# Point mutations in a minibinder directed at MraZ

The target is the bacterial transcriptional regulator MraZ.

Target sequence: MFRGANAVSLDAKGRLAMPSRHRDELSSRCGGQLVVTVDALDPCLCIYPLPEWERIETTLCALPSLHEETRRLKRLLIGNAVDLELDGSGRLLIPPRLREYVGLDKHVMLVGQLNKFQLWDEQAWNAMEQADREAVKKPGGMPAELLDLTL

Starting binder sequence: SILQALVATLRRLLRQARAEGSSRGDEKFFQLFAAAIASSDNPPSLDDPEAVLDQLEREVEAIEAASDDSESARAQRKYLRIRLRFLKNQLQ

Computed backbone of the complex, before any changes:
């Protein structure tokens, strides 16, 4: 399970170093084989271990294609999906088109999201995180089902 | 068209964000859009996605011109630009 956020840098070719704390789990779960695509809602990339991506693909393929929203979702997620592999140094090459799609520069934030990672521009992540903190503080800003949680 | 589908998706996401009481970044982006509509003498039709994008771009430019140089303001401007780029890419 992937947790926490790491500020990392993309090099001139668009490679990032996977934090060492995640490399052992990625090696054991998927042999360093990953899939990157765009997120459906947020301006970030999603990076999945290959077995997790295969489960998502199965779910998407089972959706009825009669609705325009379903066809759009498949085009967005599957149509942008790119296979990646950790190299011998534990680095990933993020495709230029996907970096451009979500506005990634040199400074990015790799965010563990339990079964996947998200990859954000660092400044955009900081702005989004601040807005989320302010939302949680507002009266009625938290869904009722979350108010029952003991953390 | 793809543009019309994206406008319909935008409306649905706004309704979902309001129903959830969320202030995620997409709510900020939609608040910018709502403000642009409210301040326009000739607001764009939601059936004209290119006019909507043009109006959103003008509002982002206005916010950039009016904002200060604080680190928080720079991060917010960068977020708005990335969000606009993301929306434009979904239209292609």
């Amino acid at each position: 399970m992937f947790r926490g956020a790491n500020a990392v840098s993309l090099d001139a070719k668009g490679r990032l170093a996977m934090p060492s704390r995640h490399r052992d789990e990625l090696s054991s779960r998927c042999g360093g084989q990953l899939v990157v695509t765009v997120d459906a809602l947020d301006p970030c990339l999603c990076i999945y271990p290959l077995p997790e991506w295969e489960r998502i693909e199965t779910t998407l393929c089972a959706l009825p294609s009669l609705h325009e929203e379903t066809r759009r979702l498949k085009r967005l997620l599957i149509g942008n999906a790119v296979d990646l592999e950790l190299d011998g140094s534990g680095r990933l090459l993020i495709p230029p088109r996907l970096r451009e799609y979500v506005g990634l520069d040199k400074h990015v934030m790799l965010v563990g999201q339990l079964n996947k990672f998200q990859l954000w521009d660092e400044q955009a992540w900081n702005a989004m995180e601040q807005a989320d903190r302010e939302a949680v503080k507002k009266p009625g800003g938290m869904p009722a089902e979350l108010l029952d949680l003991t953390l | 068209s793809i543009l019309q589908a994206l406008v319909a998706t935008l409306r649905r996401l706004l309704r979902q964000a309001r129903a959830e009481g969320s202030s995620r970044g997409d709510e900020k982006f939609f608040q910018l859009f709502a403000a642009a509509i409210a301040s326009s003498d000739n607001p764009p039709s939601l059936d004209d996605p290119e006019a909507v994008l043009d109006q959103l771009e003008r509002e982002v430019e206005a916010i950039e011109a009016a904002s200060d140089d604080s680190e928080s303001a720079r991060a917010q401007r960068k977020y708005l630009r990335i969000r606009l780029r993301f929306l434009k890419n979904q239209l292609q």

All structures and binding effects described here are computed predictions, not experimental measurements.

## Binder helix 2 and a downstream loop

The binder bearing proline in place of Glu27 is predicted to engage the target more tightly than the starting design does. Neither residue makes a lasting target contact, but the binder repositions. Its Lys28 and Phe29 now rest against target Glu69 and Arg72, respectively, and its Asp41 pairs with target Lys138, while its Arg83 releases target Leu41 and Pro43. Proline restricts the backbone and may act by altering the presentation of helix 2. This design becomes the incumbent, the best so far, on which further mutations are made.

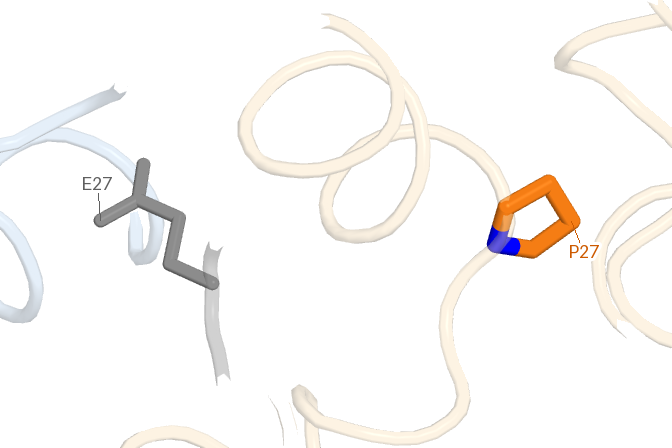
Proline (orange) in place of Glu27 (gray), with the old binder overlaid on the new pose; target residues, blue in close-ups, are too distant to appear. Throughout, dashed lines are the polar contacts of just the one model drawn; some don't hold up in repeat predictions, and the text doesn't count them.

The variant with methionine in place of Ala38 is predicted to bind worse and is not retained. This loop position has no stable target contact in either form. The pose nevertheless changes: binder Arg83 returns to target Leu41, Asp42 and Pro43, but the new contacts of binder Lys28, Phe29 and Asp41 disappear, which may explain the cost.

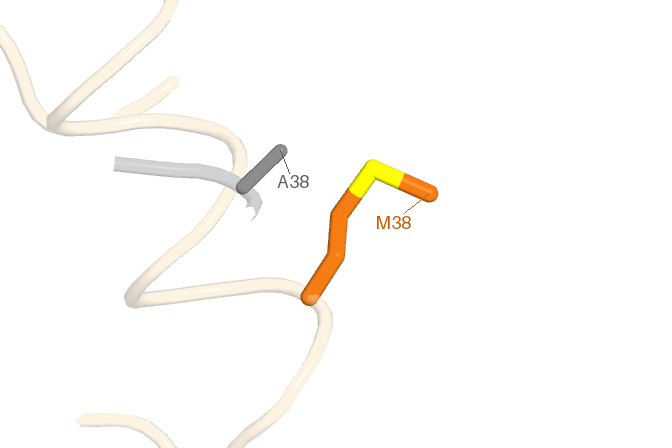
Methionine in place of Ala38, with the old binder overlaid on the new pose and no target residue near enough to draw.

## Contacts from binder helices 4 and 1

Arginine in place of Asn89 weakens predicted binding and is discarded. The helix 4 asparagine lies against target Tyr101 and hydrogen-bonds to its backbone. Arginine keeps the packing but loses the bond, perhaps because its polar group sits too far out. Binder Gln76 also leaves target Ala127, and contacts gained by binder Arg83 with target Asp42 and Pro43 apparently do not compensate.

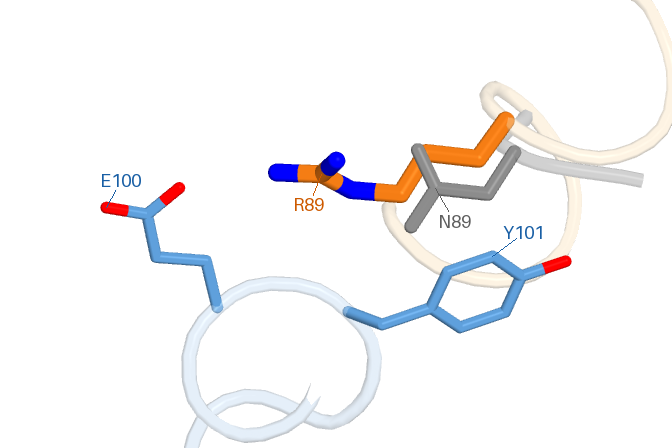
Arginine in place of Asn89, with target Glu100 and Tyr101.

Glutamate in place of Ser23 seems to hurt in the model, so serine stays. This helix 1 serine hydrogen-bonds to target Glu68 and Arg72 and sits against Glu68. Glutamate bonds to Arg72 through its backbone and forms a salt bridge with target Arg75, but brings negative charge close to Glu68. Repulsion may outweigh the new pairing. Binder Lys28 also leaves target Glu69, and binder Gln76 loses its bond to the backbone of target Ala127.

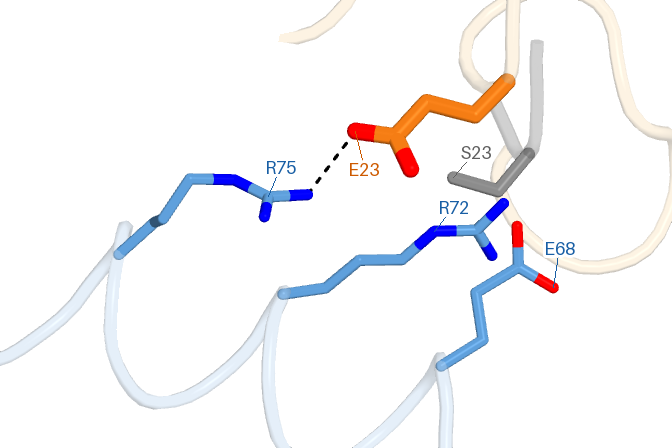
Glutamate in place of Ser23, with target Glu68, Arg72 and Arg75.

Applied to the incumbent, leucine in place of Tyr79 is predicted to disfavor binding and is not kept. Both side chains reach from helix 4 to target Ala124, Ala127 and Met128. Elsewhere, the backbone of binder Ser39 gains a hydrogen bond to target Lys138, while binder Lys28 separates from target Glu69. The unchanged local partners offer no clear explanation, although a broad ring may cover this nonpolar patch better than leucine.

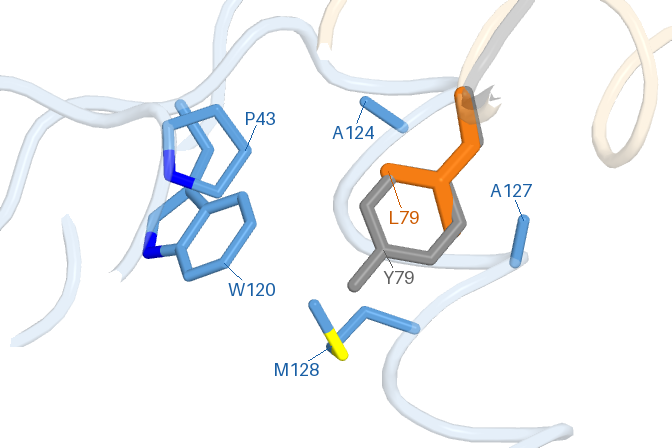
Leucine in place of Tyr79, with target Pro43, Trp120, Ala124, Ala127 and Met128.

## Binder helix 2

The binder bearing glutamine in place of Phe30 is predicted to engage the target much more tightly than the incumbent does. Neither residue holds a target contact, yet the pose moves. Binder Ile2 settles against target Ala40 and Glu69, and its backbone hydrogen-bonds to Glu69, while binder Lys28, Phe29 and Asp41 give up the contacts gained earlier. Exchanging a bulky aromatic group for a polar one may rearrange the binder's helices and bring helix 1 forward. This design, carrying Pro27 and Gln30, becomes the incumbent.

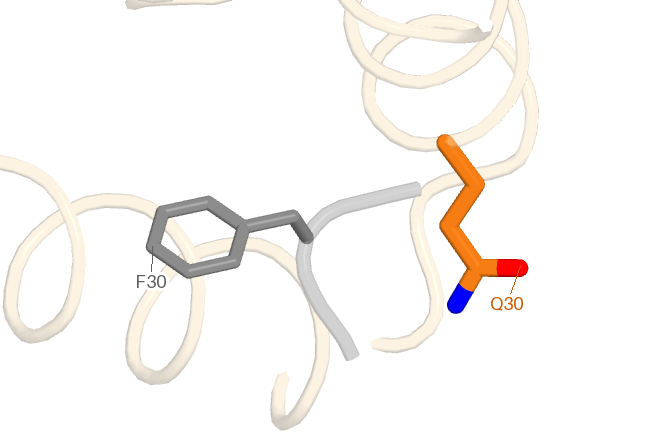
Glutamine in place of Phe30, with the old binder overlaid on the new pose and no target residue near enough to draw.

## The target loop around Asp42 and the binder N terminus

The variant with glycine in place of Arg83 is predicted to bind far worse and is dropped. In the incumbent, this helix 4 arginine hydrogen-bonds to the backbone of target Leu41, forms a salt bridge with Asp42 and lies against Pro43. The glycine variant cannot be placed reliably on the target, so its contacts are unknown. Removing the side chain precludes those interactions, and glycine may also destabilize the helix.

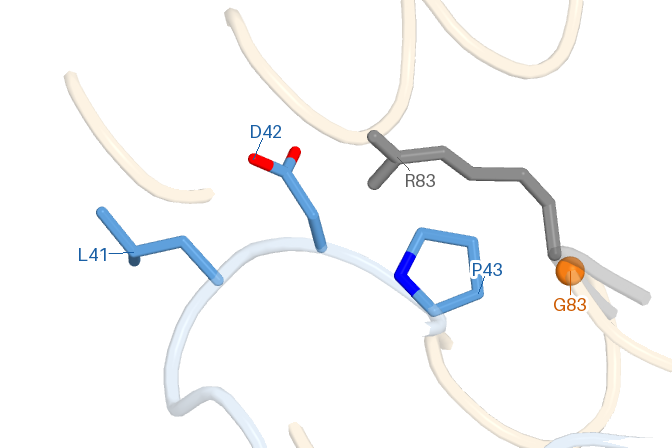
Glycine in place of Arg83, with target Leu41, Asp42 and Pro43.

Threonine in place of Ser1 has essentially no effect on predicted binding, and the incumbent stands. Serine only grazes target Glu69, whereas threonine, with its added methyl group, fits against it. Closer packing at this chain end appears to be worth little.

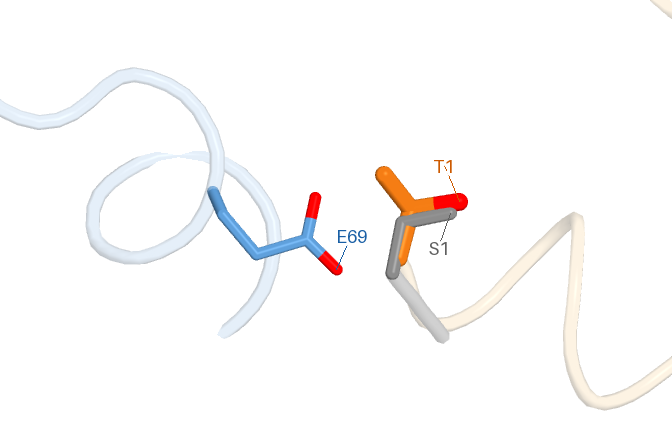
Threonine in place of Ser1, with target Glu69.

Tyrosine in place of Arg83 seems to hurt modelled binding severely and is not adopted. The ring still meets target Pro43 but replaces neither the bond to Leu41 nor the salt bridge with Asp42. The binder shifts, its Ser72 bonding to target Gln130 and its Tyr79 reaching Pro43, while its Ile2 loses target Ala40 and Glu69. Together with the glycine result, this suggests that the loop needs arginine's charge and hydrogen bonding, which bulk alone cannot replace.

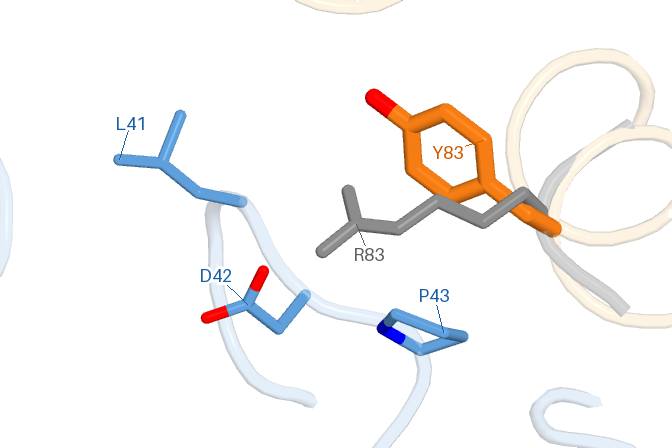
Tyrosine in place of Arg83, with target Leu41, Asp42 and Pro43.

## Binder helix 1 and the N terminus

Applied to the incumbent, arginine in place of Gln16 strongly disfavors predicted binding, so glutamine remains. Its amide hydrogen-bonds to the backbone of target Ala131, a residue that arginine merely brushes. Binder Ile2 also loses its packing with target Ala40 and Glu69. Glutamine's length and geometry may therefore help seat the whole of helix 1.

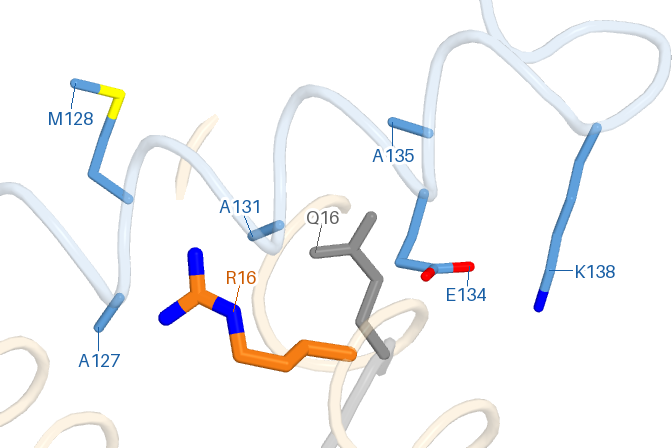
Arginine in place of Gln16, with target residues including Ala131, Glu134 and Ala135.

The binder bearing isoleucine in place of Leu6 is expected to engage the target about as tightly as the incumbent, which it does not replace. Both isomers make nonpolar contact with target Leu41, suggesting that the position of the branch matters little here.

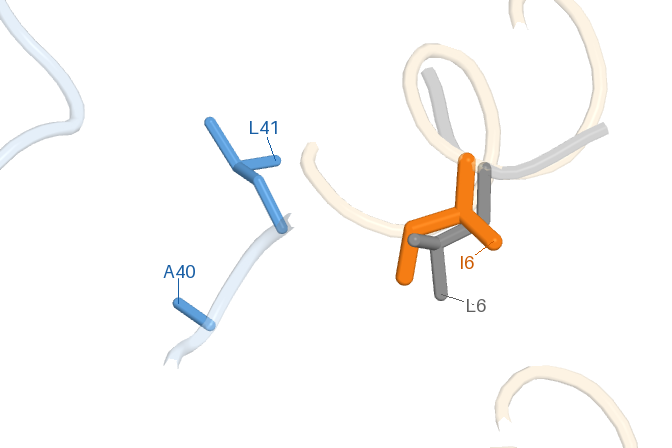
Isoleucine in place of Leu6, with target Ala40 and Leu41.

The variant with methionine in place of Leu13 is predicted to bind worse and is set aside. Leucine makes marginal contact with target Ala131, and methionine has no persistent partner. Binder Gln16 loses its bond to the Ala131 backbone, and binder Ile2 no longer nestles against target Glu69. The penalty may thus be indirect, arising from disturbed contacts along helix 1.

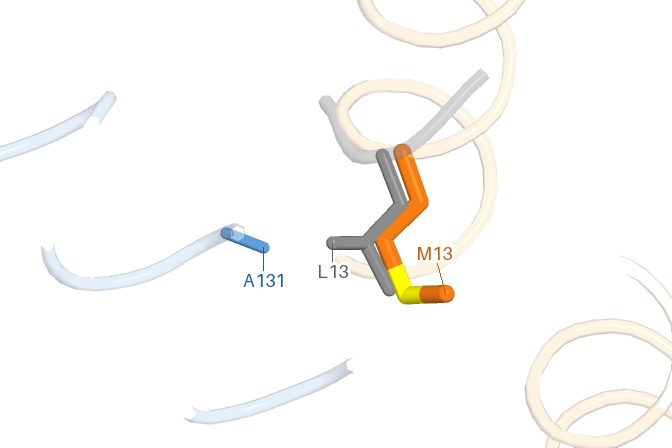
Methionine in place of Leu13, with target Ala131.

Asparagine in place of Ser1 has no appreciable effect on computed binding, and serine is kept. Both residues only skim target Glu69. As with threonine, the result suggests that this position contributes little.

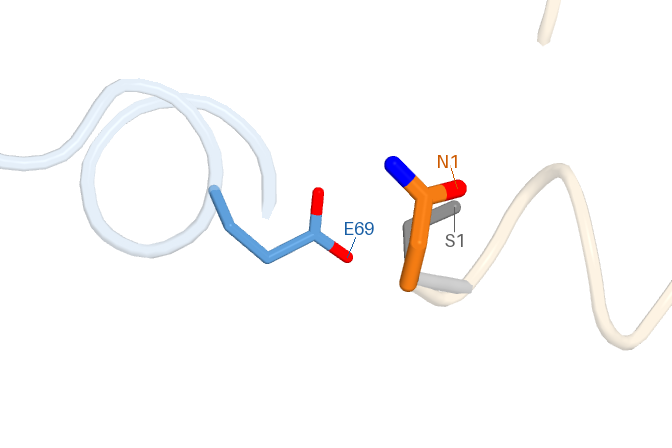
Asparagine in place of Ser1, with target Glu69.

Histidine in place of Ile2 seems to hurt greatly in the prediction and is not carried forward. Isoleucine fits against target Ala40, Glu69 and Leu73, with its backbone hydrogen-bonded to Glu69. Histidine sustains none of these contacts, and binder Gln90 loses its bond to the Ala40 backbone. A flat, polar ring probably suits this partly nonpolar site less well than a branched aliphatic chain.

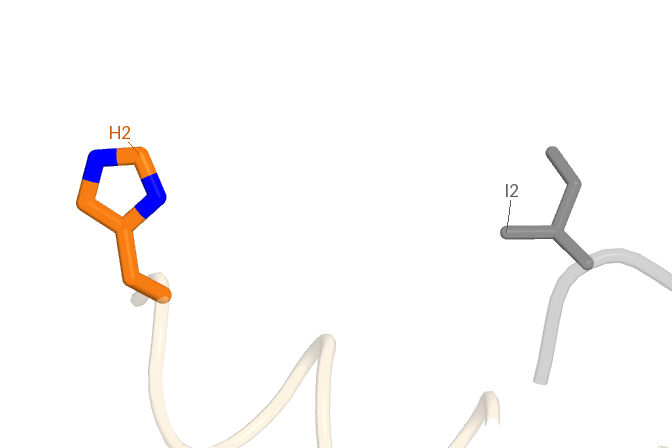
Histidine in place of Ile2, with the old binder overlaid on the new pose and no target residue near enough to draw.

## The target surface at Tyr101

Applied to the incumbent, tyrosine in place of Asn89 is predicted to be roughly binding-neutral, so asparagine stays. Tyrosine loses the bond to the backbone of target Tyr101 but still lies against that residue, and adds packing and a hydrogen bond with target Glu100. These additions may supply the compensation that arginine lacks here, although arginine is tested on an earlier incumbent.

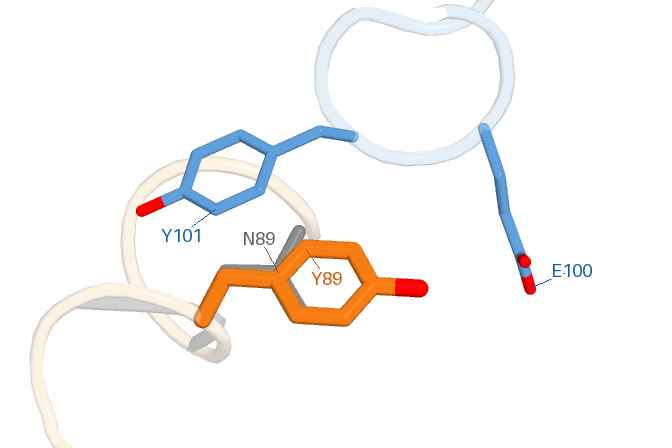
Tyrosine in place of Asn89, with target Glu100 and Tyr101.

## The interface as a whole

The best design carries proline in place of Glu27 and glutamine in place of Phe30, and is predicted to bind far better than the starting design, with a confidently modelled interface.

Final binder sequence: SILQALVATLRRLLRQARAEGSSRGDPKFQQLFAAAIASSDNPPSLDDPEAVLDQLEREVEAIEAASDDSESARAQRKYLRIRLRFLKNQLQ

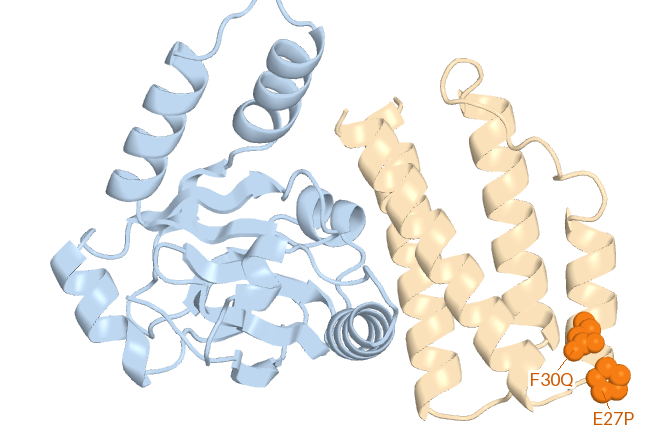
The final complex, with the target pale blue, the binder pale orange and the mutated side chains, Pro27 and Gln30, as orange spheres.

The predictions favor a binder that meets MraZ with helices 1 and 4. On helix 4, they favor arginine at position 83 for the target loop around Asp42, and tyrosine over leucine at 79 for target Ala124, Ala127 and Met128. Position 89 accepts asparagine or tyrosine, both of which form a hydrogen bond. Binder Lys78 pairs with target Asp105 and Asp121, and binder Ile82 and Phe86 cover the surface around target Pro43, although no mutation tests these residues.

On helix 1, the predictions favor isoleucine at position 2 against target Ala40, Glu69 and Leu73, leucine or isoleucine at 6 against target Leu41, and glutamine at 16 for the backbone of target Ala131. Position 1 tolerates small polar residues. Binder Pro27 and Gln30 appear to help indirectly, through the pose.

The predictions disfavor glycine or tyrosine at binder position 83, histidine at 2, arginine at 16 or 89, glutamate at 23 beside target Glu68, and methionine at 13 or 38, where mutations disturb contacts made by other residues.